Scientist: What surface does this 76-residue minibinder cover on its target, 3-methylmercaptopropionyl-CoA ligase?

The target sequence is MINASGFKVWPREVEECLYEHPAVREAAVVGAPDPYRGETVLAYVSCKPGAQVDEAALTAHCRAALAVYKCPRHIHIVDELPKTATGKIQRHALRNALRTGPNT

The starting binder is SLPALARRLNALLERAVAEAFRRKAGRGNEPAFRRAQNALHLRHEAFIGRMERGEVRDEEAYERDFARELLRVVLQ

The two are predicted to dock like this:
């Protein structure tokens, strides 16, 4: 469970929403530390081969299906999500990648 | 300090969401509650954004302005 400024957000609910988009191959939703919000909702998505989608399209998809406070603050489209040797998505690695300070 | 201000804004937001729930979803009006949550969230993001950019000068006035904006949303 992610606690974004008192809003309670369940990563699985957001992930299931993202998986409904036809371009999405993999999705992982995490809470990242935020100096003003406590946590913020972040998503990482990889796309199916040949699929084209941008952050705006995925954000609109989430906005249509979820309350706004549940929607990821950012959706990062990546070639592949980081995984363990056994193929499990490393959500802690995703959280740490975004905690590196004010960069965007 | 800005971290303390952010905590106070978050506390105000939490209370506003609870009050919006009681007035709307608690009375069976889920669409009105969802609209209020959206508006409260967007107002909060705007205020946090200005804090992130270092644009806050008078913290007490800023908190008061935020509380006023949240109240307007709750009472609609």
């Amino acid at each position: 469970m992610i606690n974004a400024s008192g809003f309670k957000v369940w990563p699985r609910e957001v992930e299931e929403c993202l998986y409904e988009h036809p371009a999405v191959r993999e999705a992982a939703v995490v809470g990242a530390p935020d100096p003003y919000r406590g946590e913020t909702v972040l998503a990482y998505v990889s796309c199916k081969p040949g699929a084209q989608v941008d952050e705006a399209a995925l954000t609109a998809h989430c906005r249509a299906a979820l309350a706004v406070y549940k929607c990821p603050r950012h959706i990062h489209i990546v070639d592949e999500l980081p995984k363990t040797a056994t193929g499990k998505i490393q959500r802690h690695a995703l959280r740490n990648a975004l905690r590196t300070g004010p960069n965007t | 300090s800005l971290p303390a201000l952010a905590r106070r804004l978050n506390a105000l937001l939490e209370r506003a969401v609870a009050e919006a729930f009681r007035r709307k979803a608690g009375r069976g009006n889920e669409p009105a509650f969802r609209r209020a949550q959206n508006a409260l969230h967007l107002r909060h993001e705007a205020f946090i954004g200005r804090m992130e950019r270092g644009e806050v000068r008078d913290e007490e006035a800023y908190e008061r302005d935020f509380a006023r904006e949240l109240l307007r949303v709750v009472l609609q």

Colleague: It covers a patch of loops, strands and helices, with exposed aromatics at F7, Y36 and Y69, hydrophobic V68, and charged D34, R37 and R73. The binder's first helix runs past target residues 5 to 7 and Y36, while its second stretches from V68 and Y69 to the charged group. Structures and outcomes alike are computed, with no assay behind them.

Scientist: With the starting binder as our reference, what does L13->F do?

Colleague: It is predicted to impair binding. L13, on helix 1, rests against target F7, and the mutant has no reliable docked position. Two aromatic rings can pair well, but this spot probably lacks room for the larger, more rigid side chain.

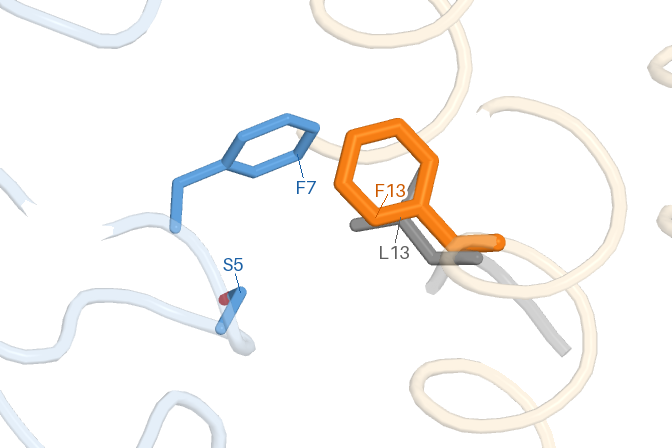
L13->F near target S5 and F7, with the old side chain gray, the new one orange and target residues blue. Dashes in these pictures mark polar contacts in a single prediction; the text counts only contacts that most of the models share.

Scientist: What about A6->Y/R34->F/Q37->L/E52->W?

Colleague: Predicted binding is weaker, again without a dependable placement. In the reference, binder A6 touches target Y36, Q37 touches Y69, and R34 has no lasting contact. Binder E52 lies against Y36 and forms salt bridges with R37 and R73, despite the like charge of nearby D34. Tryptophan cannot make those bridges and tyrosine may crowd position 6, but the four effects cannot be separated.

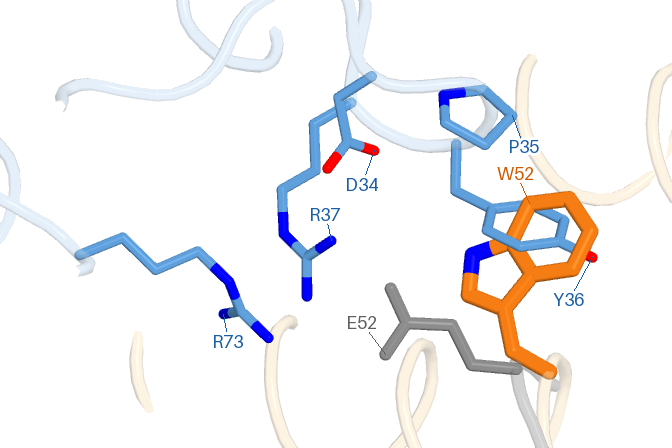
E52->W, overlaid on the earlier pose, with target D34, P35, Y36, R37 and R73.

Scientist: And H41->M/E52->Y?

Colleague: This mutant is predicted to bind worse, and its position on the target is uncertain. It gives up the histidine ring that helix 2 sets against target V68 and Y69, along with the charge at 52. Either loss could be responsible.

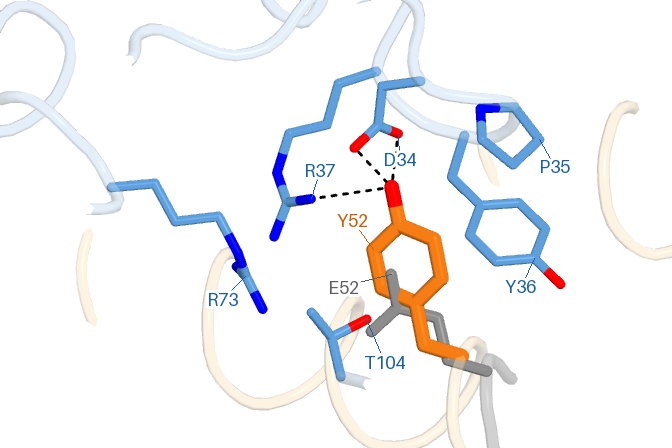
E52->Y near target D34, P35, Y36, R37 and R73.

Scientist: How does R43->V/A61->S fare?

Colleague: Predicted binding is far stronger, and this becomes the reference. Neither position, on helices 2 and 3 respectively, steadily touches the target before or after. Yet contacts appear elsewhere: binder L2 meets target Y36, E14 meets F7, and L42 meets V68. The pair may alter how the helices settle together, though that indirect explanation is only an inference.

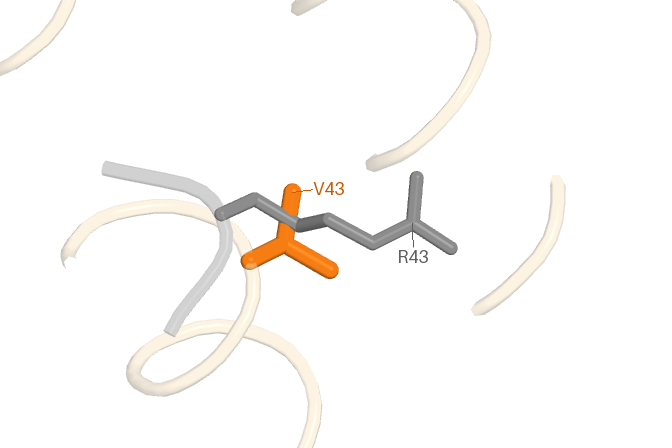
R43->V, with no target residue close enough to draw.

Scientist: From there, what happens with P3->I/E52->Y?

Colleague: The pair is predicted to be damaging. Binder P3 grazes target P35 and Y36 in the reference. The mutant docks differently, with neither I3 nor Y52 holding a contact. Losing the salt bridges at 52 may free the binder to shift, although replacing proline could also reshape the start of helix 1.

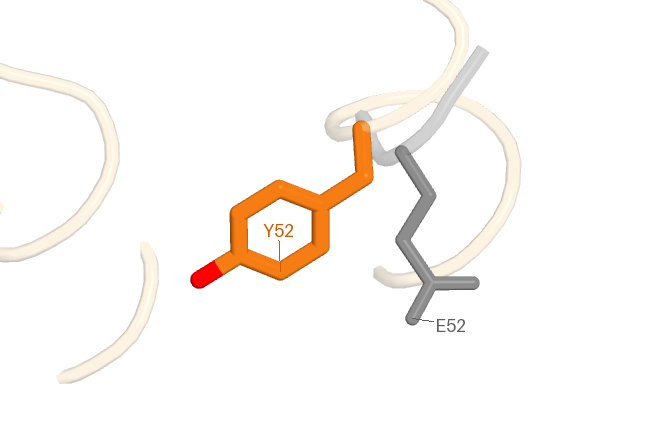
E52->Y, with the old binder overlaid on the new pose and no target residue near enough to draw.

Scientist: What of E14->K/L42->I/I48->T/E52->Q?

Colleague: The combination is predicted to bind worse. K14 keeps contact with target F7 and adds packing and a backbone hydrogen bond at G6. However, I42 loses V68, the smaller T48 retains Y36 but loses R37, and L2 leaves Y36. Neutral Q52 still touches Y36, but has only a hydrogen bond to R37 in place of both salt bridges. The losses plausibly outweigh the gain at 14.

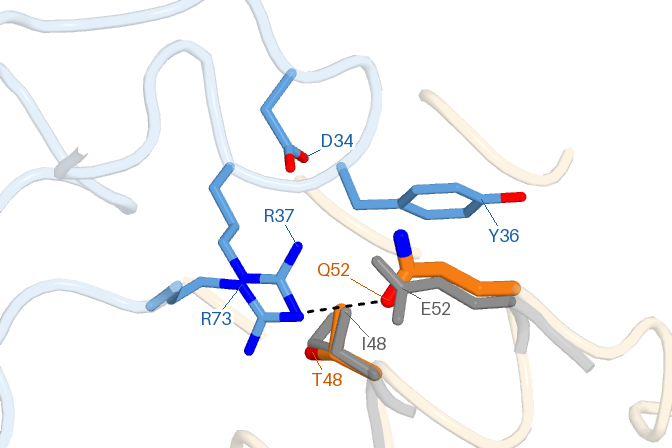
E52->Q and I48->T with target D34, Y36, R37 and R73.

Scientist: What does P3->F/E52->D give?

Colleague: Much weaker predicted binding. F3 makes fuller contact with target P35 and Y36 than proline does, and D52 still touches Y36. But both salt bridges at 52 disappear, as does the contact between binder E14 and target F7. Aspartate keeps the charge but is one carbon shorter, which suggests that reach matters, though F3 may share the blame.

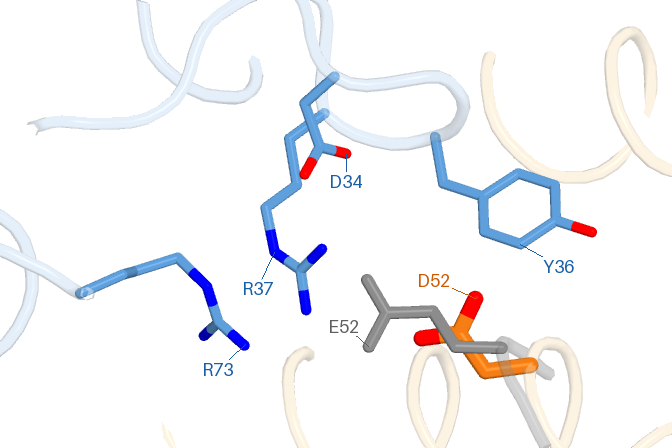
E52->D with target D34, Y36, R37 and R73.

Scientist: How about N10->Q/H41->F?

Colleague: It is predicted to impair binding. F41 touches target F7, V68 and Y69, just as histidine does in the reference. The longer Q10 stays against S5 but lacks asparagine's hydrogen bond to the Y36 backbone. Elsewhere, binder Q37 gains F7, E14 loses it, and N38 loses its hydrogen bond to the V68 backbone. Such bonds need precise geometry, and their loss is a plausible cause.

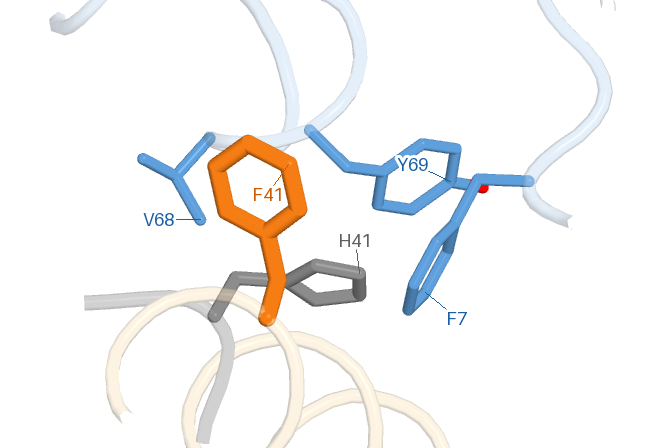
H41->F with target F7, V68 and Y69.

Scientist: And V17->I/E45->T?

Colleague: Predicted binding is far weaker, and no credible arrangement emerges. Binder V17 sits against target F7, where isoleucine would add bulk. Binder E45 forms a salt bridge with target R37, which short, neutral threonine cannot replace. Crowding, lost charge or both could explain it.

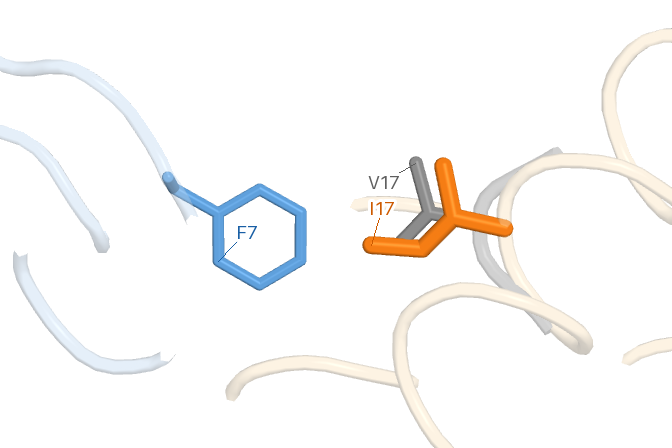
V17->I beside target F7.

Scientist: What is the outcome of E14->M/V17->L/I48->T/E52->V?

Colleague: This mutant is predicted to bind much worse, with no trustworthy docking. It changes two residues touching target F7 and two touching Y36 and R37, removing the acid at 52. Hydrophobic replacements evidently don't guarantee a fit, but no one substitution can be singled out.

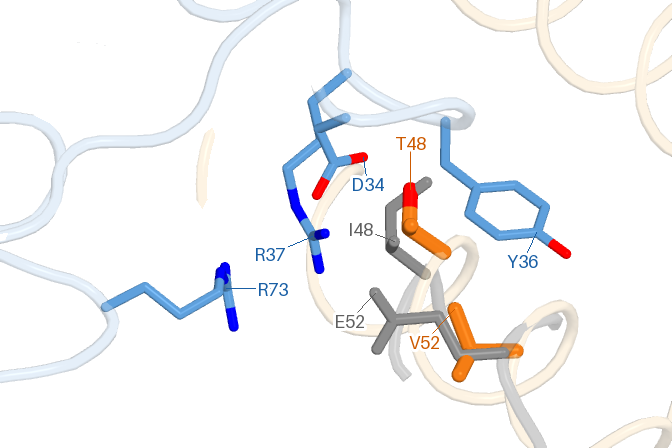
E52->V and I48->T with target D34, Y36, R37 and R73.

Scientist: What about L42->F alone?

Colleague: It is predicted to be damaging. Both side chains lie against target V68, so the contacts don't explain the difference. Leucine's flexible, branched shape may suit that small hydrophobic partner better than a flat ring.

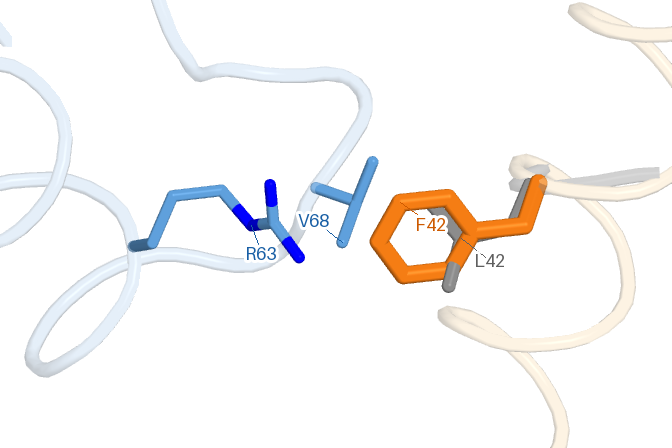
L42->F with target R63 and V68.

Scientist: And E14->G?

Colleague: That is predicted to improve binding, and it becomes the reference. Glutamate lies against target F7, whereas glycine only brushes it. Since contact shrinks, and glycine usually destabilizes helices, the benefit may come from removing a carboxylate poorly suited to the aromatic ring and neighbouring backbone.

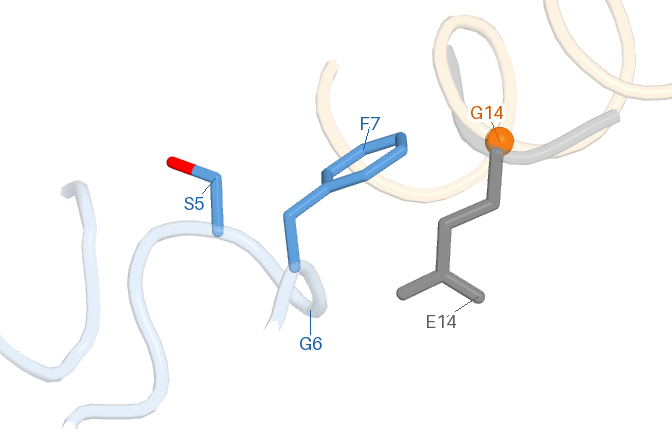
E14->G with target S5, G6 and F7.

Scientist: What does K24->Y/R34->V/M51->I/Y62->F do?

Colleague: The set is predicted to be advantageous, so all four enter the reference. Only position 51 steadily touches the target, with isoleucine taking over methionine's contact with Y36. Binder P3 also settles against Y36. A stiffer hydrophobic side chain may suit that ring, but positions 24, 34 and 62, one on each helix, could contribute indirectly.

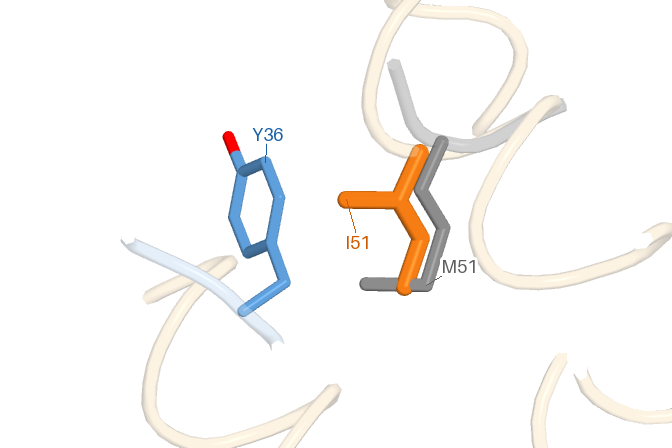
M51->I beside target Y36.

Scientist: How does L12->A/G14->K compare?

Colleague: Predicted binding is stronger, and both substitutions carry forward. Position 12 has no steady target contact either way. K14 restores packing on target F7 and hydrogen-bonds to the G6 backbone. Lysine suits this spot chemically, with a hydrocarbon stem for the ring and an amine for a backbone carbonyl. It makes these contacts in the earlier four-substitution mutant too, whose weaker prediction may therefore stem from its other changes. Still, A12 could contribute here.

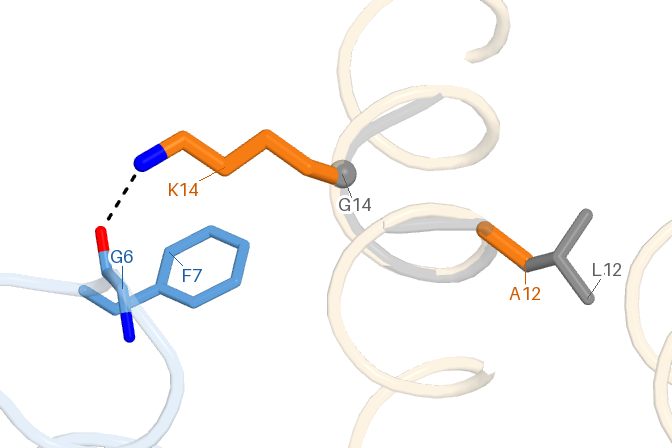
G14->K and L12->A with target G6 and F7.

Scientist: What happens with N10->F/K14->L?

Colleague: Predicted binding is far weaker, and the binder has no convincing placement. In the reference, N10 and K14 hydrogen-bond to the target backbone at Y36 and G6 respectively. Neither new side chain can do that, and phenylalanine may also crowd S5.

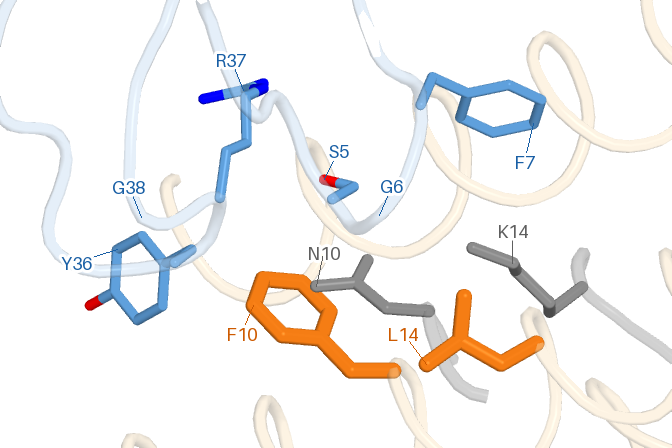
N10->F and K14->L with target S5, G6, F7, Y36, R37 and G38.

Scientist: And L2->F/N38->D?

Colleague: The pair is predicted to bind worse, although the contacts look alike. Position 2 only skims target Y36 either way, and D38 retains the packing and backbone hydrogen bond at V68. A negative charge beside that hydrophobic residue may be costly, but the cause is unresolved.

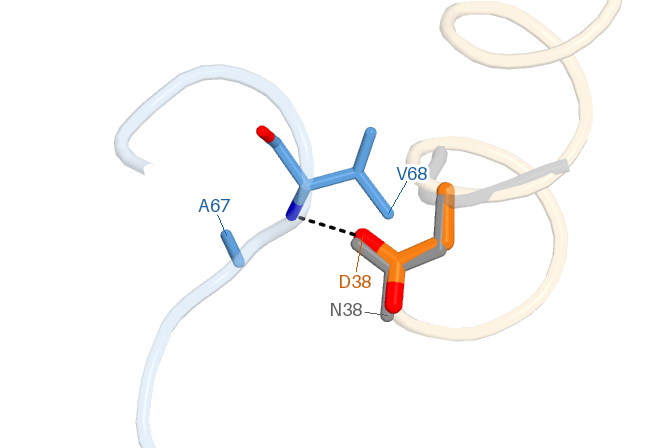
N38->D with target A67 and V68.

Scientist: Which design comes out best overall?

Colleague: The reference reached with L12->A/G14->K. It is predicted to bind far better than the start, with a confidently modelled interface. Relative to the start, it carries L12->A/E14->K/K24->Y/R34->V/R43->V/M51->I/A61->S/Y62->F.

Its sequence is SLPALARRLNAALKRAVAEAFRRYAGRGNEPAFVRAQNALHLVHEAFIGRIERGEVRDEESFERDFARELLRVVLQ

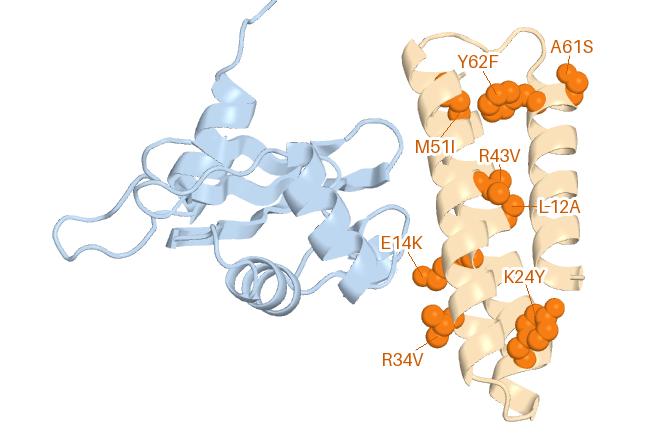
The final complex, with the target pale blue, the binder pale orange and side chains that differ from the start as orange spheres.

Scientist: So what does this target want from a binder?

Colleague: The predictions favor closely fitting nonpolar contacts, held in place by polar ones. Binder L13 and V17 cover target F7, while P3, A6, I48 and I51 surround Y36. Q37, H41 and L42 cover the V68 and Y69 patch. Asparagines at 10 and 38 and lysine at 14 supply hydrogen bonds to the target backbone, and glutamates at 45 and 52 reach target R37 and R73. Positions away from the interface also deserve attention, since the largest predicted gain arises there.

The predictions argue against phenylalanine at 13 or 42 and glutamate at 14. They also disfavor giving up N10 or shortening or neutralizing those two helix 2 glutamates, although that evidence comes only from combined substitutions.